The target was a PqqD family protein from Alphaproteobacteria.

Target sequence: MALSRISEVVRRPHPLEAAVGDTQVLLDAEQGLYFGLNAVAAGIWRRLEQPLRVDDLCRMLGAEYAAAPARIEEDVLAFLTRLEAQNLIEIRA

Starting nanobody, numbered sequentially: QVQLVESGGGLVQAEGSLRLSCLVSGDTGFAPYEGWYRQAPGKQREFVARISLLGIIDYADSVRGRFTISKDNSKKTLYLQMGSLQPEDTAVYYCRLDDYGDYWGQGTQVTVSS

Predicted structure:
Amino acid sequence: MALSRISEVVRRPHPLEAAVGDTQVLLDAEQGLYFGLNAVAAGIWRRLEQPLRVDDLCRMLGAEYAAAPARIEEDVLAFLTRLEAQNLIEIRA
Amino acid sequence: QVQLVESGGGLVQAEGSLRLSCLVSGDTGFAPYEGWYRQAPGKQREFVARISLLGIIDYADSVRGRFTISKDNSKKTLYLQMGSLQPEDTAVYYCRLDDYGDYWGQGTQVTVSS
């Protein structure tokens, strides 16, 4: 299922989590793979504890950072696509 | 105001390596979009590598696998590790803060001899 502005996403429960300062590391214990999140990405990961629409995530980031809305959307979609490819989030219809 | 200072350029033989540094100063709110561009004589400036707000790294196809972008937030420094350099990589290399106005460094010359 392709991600879009109106997609709703939520994190999957299986990764173990470790905070490293204001960053975060996710561990897929079955594969032994690490996935590092910078401070901004860690904040998004925490918000994905609840299902959220992509456009709502973009709006939240736009309120916090002085970046063009179109650029924020591009980065959010790319980030979520990476998480989905690693089976770290679920896309809901 | 924001200032970008590149360093680390120079003359190197083909197959050699260089590491470029870009010191970022001023109140950027820590620029979330940082990148490297280059311009060879008589050519348009082209994208080399960037780190997005969410930490997504992207490379131009011509440098993928040979160059590595990274940053050290404590030192406010953006790096470009360049390996397996070829004469075609000869250019002035610029660091840039994307989407925070048009902030560019002065550039650092990289020359790769055959």

All structures and outcomes here were computed, and none came from a binding experiment.

## Design 1: Tyr33Leu/Leu54Asn

The binder's Tyr33, in CDR1, lay against target Ala67 and Arg71, while Leu54, in CDR2, sat among the target's helical Val40, Ala41, Ile44, Asp75, Val76 and Phe79. The variant was predicted to bind worse than the starting design and had no reliable pose. A polar amide probably suited that mostly hydrophobic patch poorly, though losing the tyrosine may also have mattered.

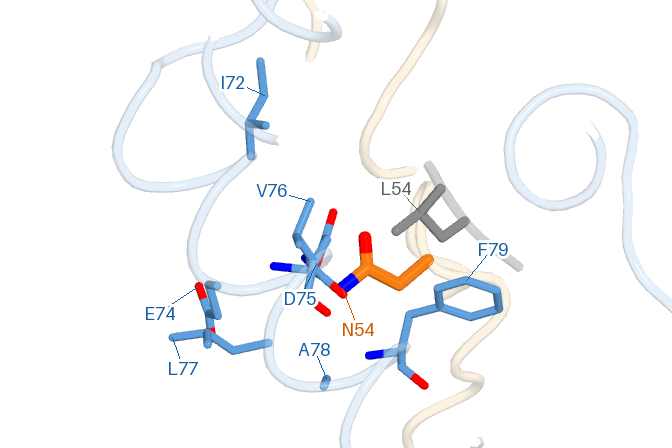
Leu54Asn overlaid on the earlier pose near target Asp75, Val76 and Phe79, with the old side chain gray, the new orange and the target blue. Only one of the repeated predictions is pictured each time, with dashes for its possible hydrogen bonds; the discussion ignores those that don't recur across predictions.

## Design 2: Ile56Met

Ile56, in the binder's CDR2, touched target Phe79 and Arg82. Predicted binding improved, making this the running best. The pose shifted, and methionine kept those partners while adding target Ala78. Its longer, unbranched chain probably lay along the helix more easily.

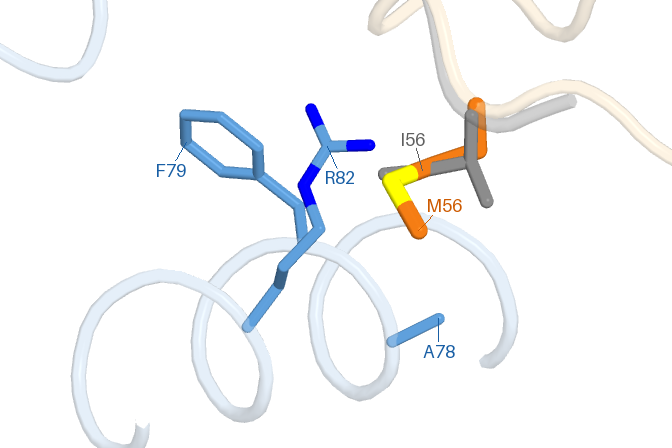
Ile56Met with target Ala78, Phe79 and Arg82.

## Design 3: Leu53Asp

The binder's Leu53, also in CDR2, rested against target Val40 and Tyr65 and made backbone hydrogen bonds to Asn38 and Asp75. The predicted effect was strongly negative, with no dependable pose. Aspartate likely sacrificed hydrophobic contact while bringing a negative charge near the target's Asp75.

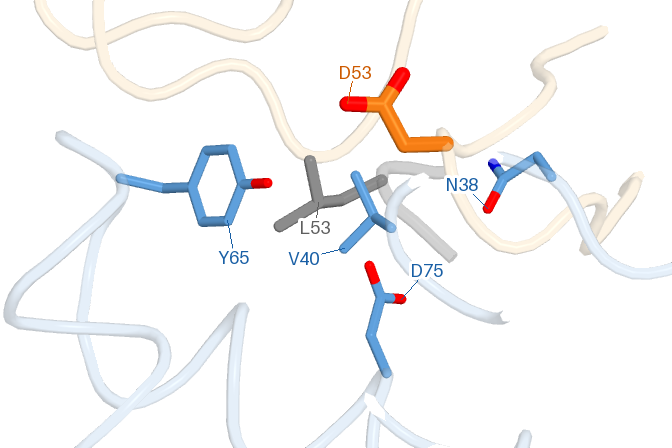
Leu53Asp overlaid on the earlier pose, with target Asn38, Val40, Tyr65 and Asp75.

## Design 4: Arg50Asn/Leu54Tyr

The binder's Arg50 sat near the like-charged target Arg71, and Leu54 filled the hydrophobic patch. This design ranked far lower and could not be placed confidently. Any relief from repulsion may have been outweighed by tyrosine's bulk, but the two effects were not separated.

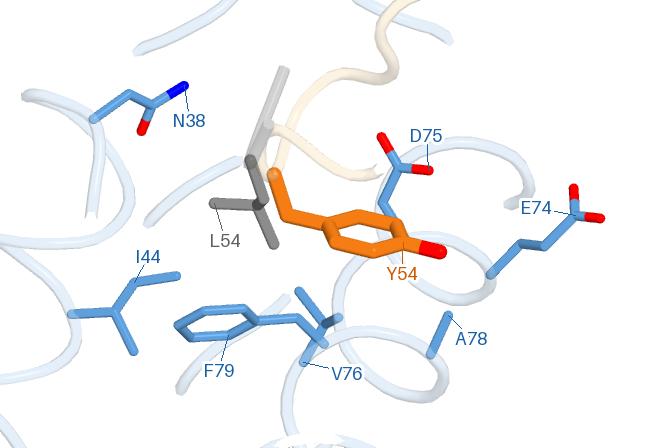
Leu54Tyr overlaid on the earlier pose, near target Ile44, Val76 and Phe79.

## Design 5: Phe30Thr

Phe30, in the binder's CDR1, leaned on target Tyr65. Predicted binding was essentially unchanged, and the substitution was not kept. Thr30 hydrogen-bonded to the backbone of target Ala66 through both main chain and side chain, and binder Tyr33 picked up target Ala67. These gains apparently balanced the lost aromatic contact.

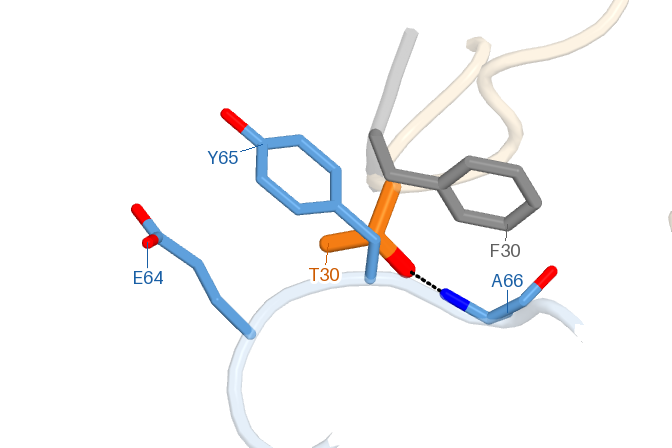
Phe30Thr with target Glu64, Tyr65 and Ala66.

## Design 6: Glu34Gln/Leu53Met/Met56Leu

The binder's Glu34 had no consistent partner, Leu53 touched target Val40 and Tyr65, and Met56 covered Ala78, Phe79 and Arg82. The combination ranked lower, and its pose was uncertain. Reshaping two hydrophobic contacts probably spoiled the fit, although no single substitution could be blamed.

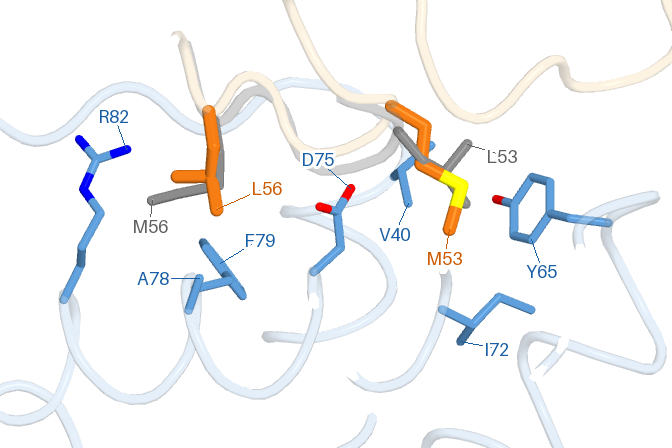
Leu53Met and Met56Leu with target Val40, Tyr65, Phe79 and Arg82.

## Design 7: Gly55Phe/Asp99Glu

The binder's Gly55 grazed target Asn38, and Asp99, in CDR3, formed a salt bridge with target Arg71. Predicted binding was greatly reduced, and no clear pose emerged. Glutamate retained the charge, so the likelier cause was a large ring crowding the CDR2 turn where glycine had been.

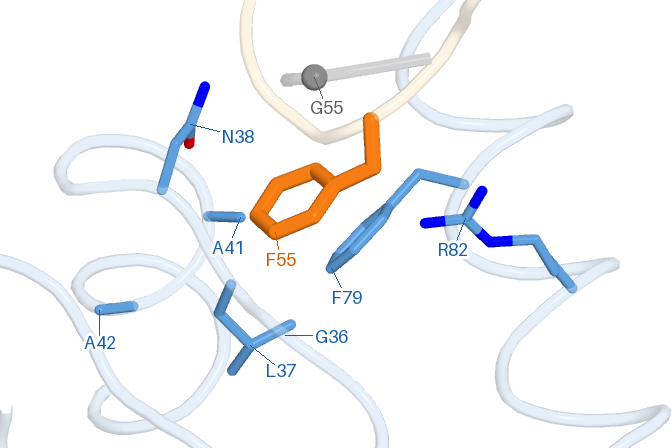
Gly55Phe overlaid on the earlier pose, near target Asn38, Ala41 and Phe79.

## Design 8: Leu53Met/Met56Ile

The binder's Leu53 met the target at Val40 and Tyr65, and Met56 around Phe79. The variant was predicted to bind much worse and lacked a trustworthy pose. It differed from the starting design, which did have a pose, only by Met53. That suggested flexible methionine was a poor replacement there, on top of the cost of reverting position 56.

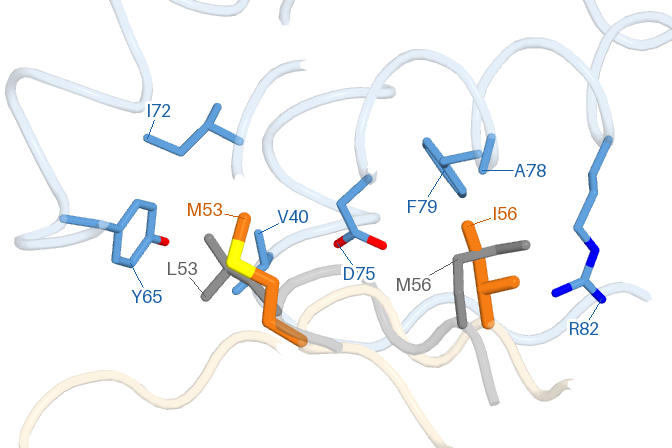
Leu53Met and Met56Ile with target Val40, Tyr65, Ala78 and Phe79.

## Design 9: Tyr33Lys/Leu54Asn/Asp99Trp

In the running best, Tyr33 touched target Arg71 and Asp75 and hydrogen-bonded to the Arg71 backbone. Binder Asp99 paired with that same arginine, and Leu54 occupied the hydrophobic patch. The predicted effect was heavily negative, leaving no settled pose. Asn54 was again a suspect, and Lys33 may have added repulsion from the target's arginine.

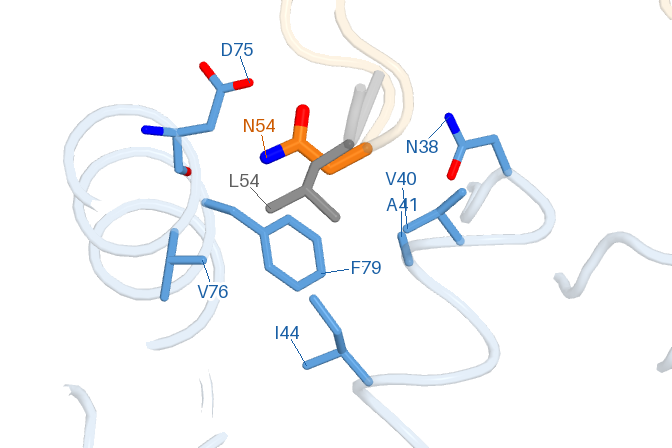
Leu54Asn overlaid on the earlier pose, near target Val40, Ile44 and Phe79.

## Design 10: Ser52Tyr/Leu54Phe/Asp99Val

The binder's Ser52 hydrogen-bonded to target Asp75, Leu54 nestled against Val76 and Phe79, and Asp99 paired with Arg71. This design ranked much lower, with no convincing placement. Two new rings may have overcrowded CDR2, though the lost polar contacts could have contributed.

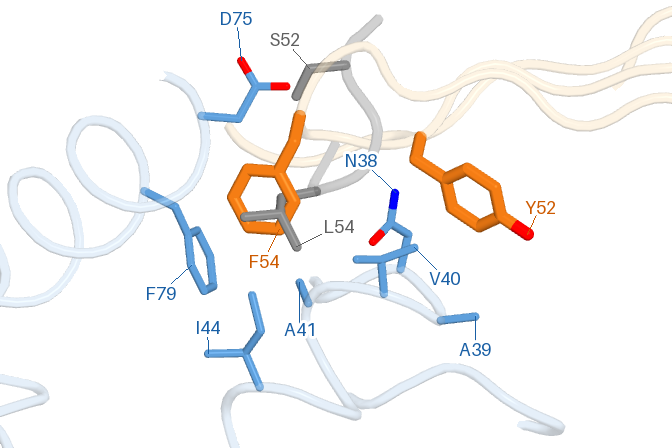
Leu54Phe and Ser52Tyr with target Val40, Ile44, Asp75 and Phe79.

## Design 11: Phe30Leu/Tyr33Asp/Leu53Val

Binder Phe30 and Leu53 both touched target Tyr65, while Tyr33 lay against Arg71 and Asp75. Predicted binding was sharply reduced, and the pose was unreliable. Since position 30 had tolerated threonine, the likelier problems were valine's short reach and an aspartate near the target's Asp75.

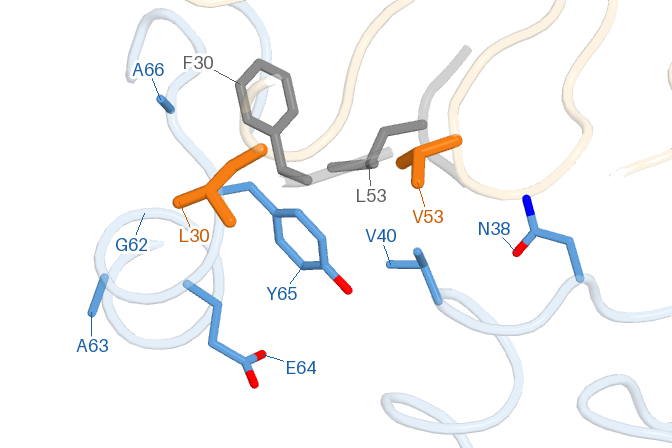
Phe30Leu and Leu53Val overlaid on the earlier pose, near target Val40 and Tyr65.

## Design 12: Tyr33His

The binder's Tyr33 contacted target Arg71, including its backbone, and Asp75. The design ranked about level with the running best and was not carried forward. Histidine kept only the packing against Arg71, but binder Asp98 gained a salt bridge to that arginine, which may have compensated.

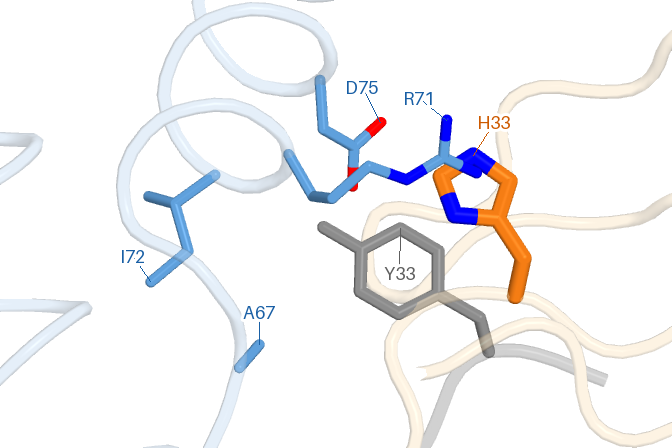
Tyr33His with target Ala67, Arg71, Ile72 and Asp75.

## Design 13: Asp99Asn/Tyr100Arg

In the binder's CDR3, Asp99 held the salt bridge to target Arg71 and Tyr100 touched the target's loop at Ala66. The predicted effect was roughly neutral, so the running best stood. Asn99 only brushed Ala66, Arg100 took over the tyrosine's contact, and binder Tyr33 gained target Ala67. The salt bridge thus looked dispensable.

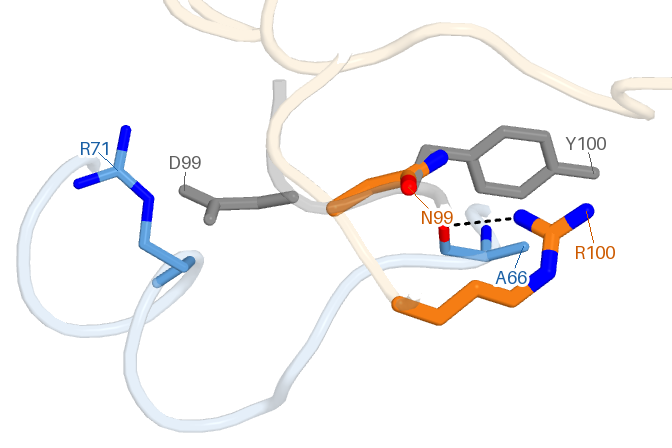
Asp99Asn and Tyr100Arg with target Ala66 and Arg71.

## Design 14: Pro32Gln/Leu53Trp

Pro32, in the binder's CDR1, had no lasting target contact, and Leu53 packed against target Val40 and Tyr65. The pair was predicted to bind far better and became the running best.

In a shifted pose, Trp53 kept those partners and the backbone bond to target Asn38, reached Leu61 and Ile72, and both packed against and hydrogen-bonded to Asp75. Gln32 hydrogen-bonded to target Asp75 and to Arg71, including its backbone. Binder Phe30 gained target Ala67 and Ile72, and Tyr100 gained Arg71. Meanwhile binder Arg50 no longer crowded Arg71, Tyr33 stopped packing against it, and Ser52 lost its bond to Asp75.

Tryptophan's broad ring and NH plausibly suited a hydrophobic surface bordered by an acid, while glutamine supplied hydrogen bonds that proline could not. Neither was tried alone, so the credit belonged to the pair.

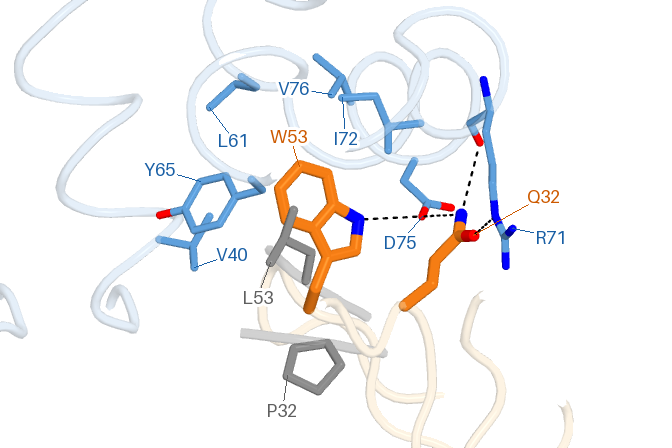
Leu53Trp and Pro32Gln with target Val40, Leu61, Tyr65, Arg71, Ile72 and Asp75.

## Design 15: Leu54Asn/Gly55Phe/Met56Pro

The binder's Leu54 now touched target Val40, Asp75, Val76 and Phe79, Gly55 skimmed Asn38 and Arg82, and Met56 still spanned Ala78, Phe79 and Arg82. The variant ranked far lower and yielded no credible pose. It probably lost hydrophobic contact and distorted the CDR2 turn at once.

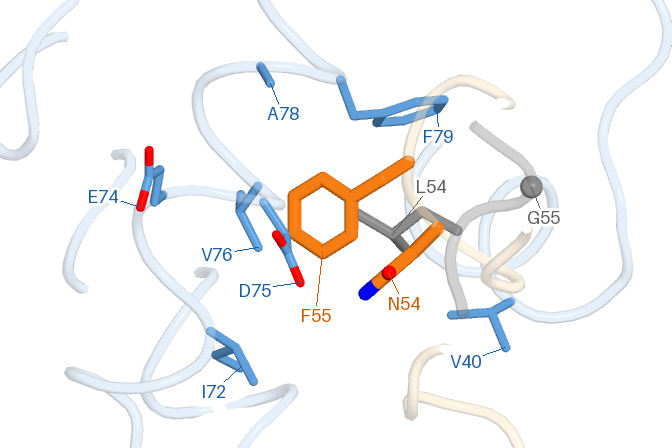
Leu54Asn and Gly55Phe overlaid on the earlier pose, near target Val40, Val76 and Phe79.

## Design 16: Ile57Leu/Asp99Gly/Tyr100Ser

The binder's Ile57 had no regular partner, and Asp99 made a backbone hydrogen bond to target Arg71. Tyr100 lay against that arginine and bonded to the backbone of target Ala68. Predicted binding improved, and this became the running best.

Leu57 and Gly99 made no persistent contact, and Ser100 just grazed target Ala66. Binder Phe30 traded target Ile72 for Ala66, Gln32 traded its bonds to Arg71 for packing on Ala67, and Tyr33 returned to Arg71. The contacts did not clearly explain the gain, though a slimmer CDR3 may have let CDR1 settle.

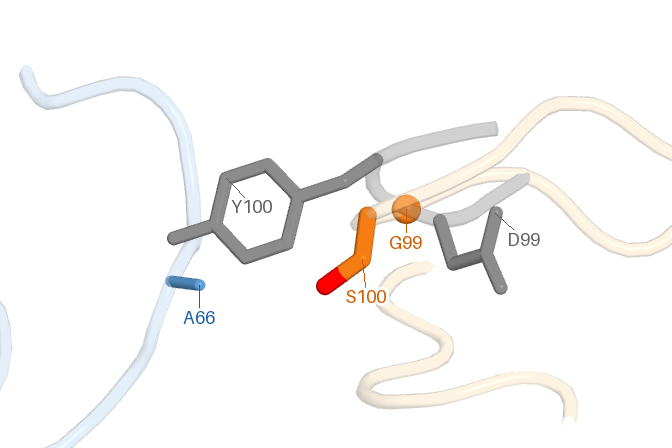
Asp99Gly and Tyr100Ser near target Ala66, with the old binder overlaid on the new pose.

## Design 17: Leu54Trp

The binder's Leu54 sat against target Val40, Ile44, Asp75, Val76 and Phe79. With tryptophan, the design was predicted to bind much worse and had no well-defined pose. This lone substitution suggested that the patch was too tight for a large ring, consistent with the tyrosine and phenylalanine variants.

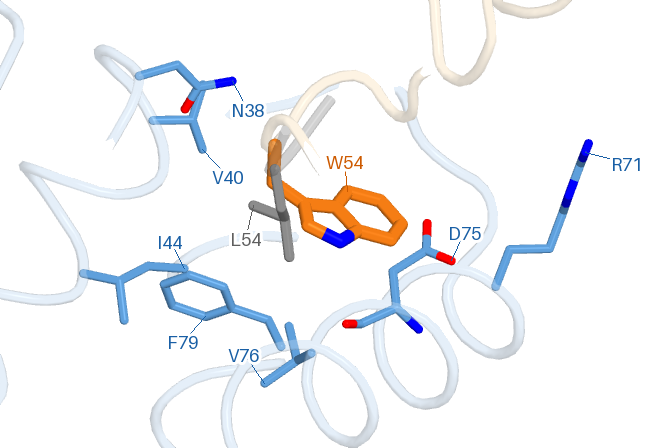
Leu54Trp overlaid on the earlier pose, near target Val40, Ile44, Val76 and Phe79.

## The overall best and what the predictions favored

Design 16 was the overall best, carrying Pro32Gln/Leu53Trp/Ile56Met/Ile57Leu/Asp99Gly/Tyr100Ser. It ranked far higher than the start, with a moderately confident predicted interface.

Final sequence: QVQLVESGGGLVQAEGSLRLSCLVSGDTGFAQYEGWYRQAPGKQREFVARISWLGMLDYADSVRGRFTISKDNSKKTLYLQMGSLQPEDTAVYYCRLDGSGDYWGQGTQVTVSS

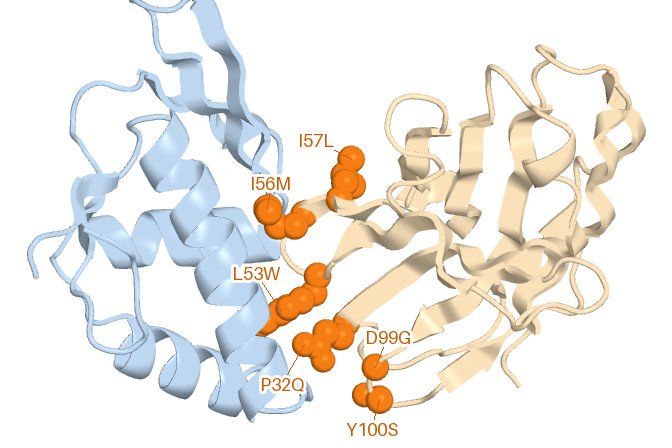
The final complex, with the target pale blue, the binder pale orange and side chains differing from the start as orange spheres.

The predictions favored a hydrophobic CDR2 with a particular shape at each position. That meant leucine at 54 against target Val40, Ile44, Val76 and Phe79, and methionine at 56 along Ala78, Phe79 and Arg82. At 53 they favored tryptophan, introduced alongside Gln32, spanning target Val40, Leu61, Tyr65 and Ile72.

Around that core, hydrogen-bond donors suited target Asp75, which accepted bonds from binder Gln32, Tyr33 and Trp53. Binder Phe30 covered the target's loop from Tyr65 to Ala67, and Asp98 paired with Arg71. Threonine at 30 and histidine at 33 were tolerated in an earlier design, and small residues sufficed at 99 and 100.

The clearest things to avoid were aspartate at 53 and tryptophan at 54. Methionine or valine at 53, asparagine or other aromatics at 54, phenylalanine at 55 and charges at 33 also looked unfavorable, though each was tried only in combination.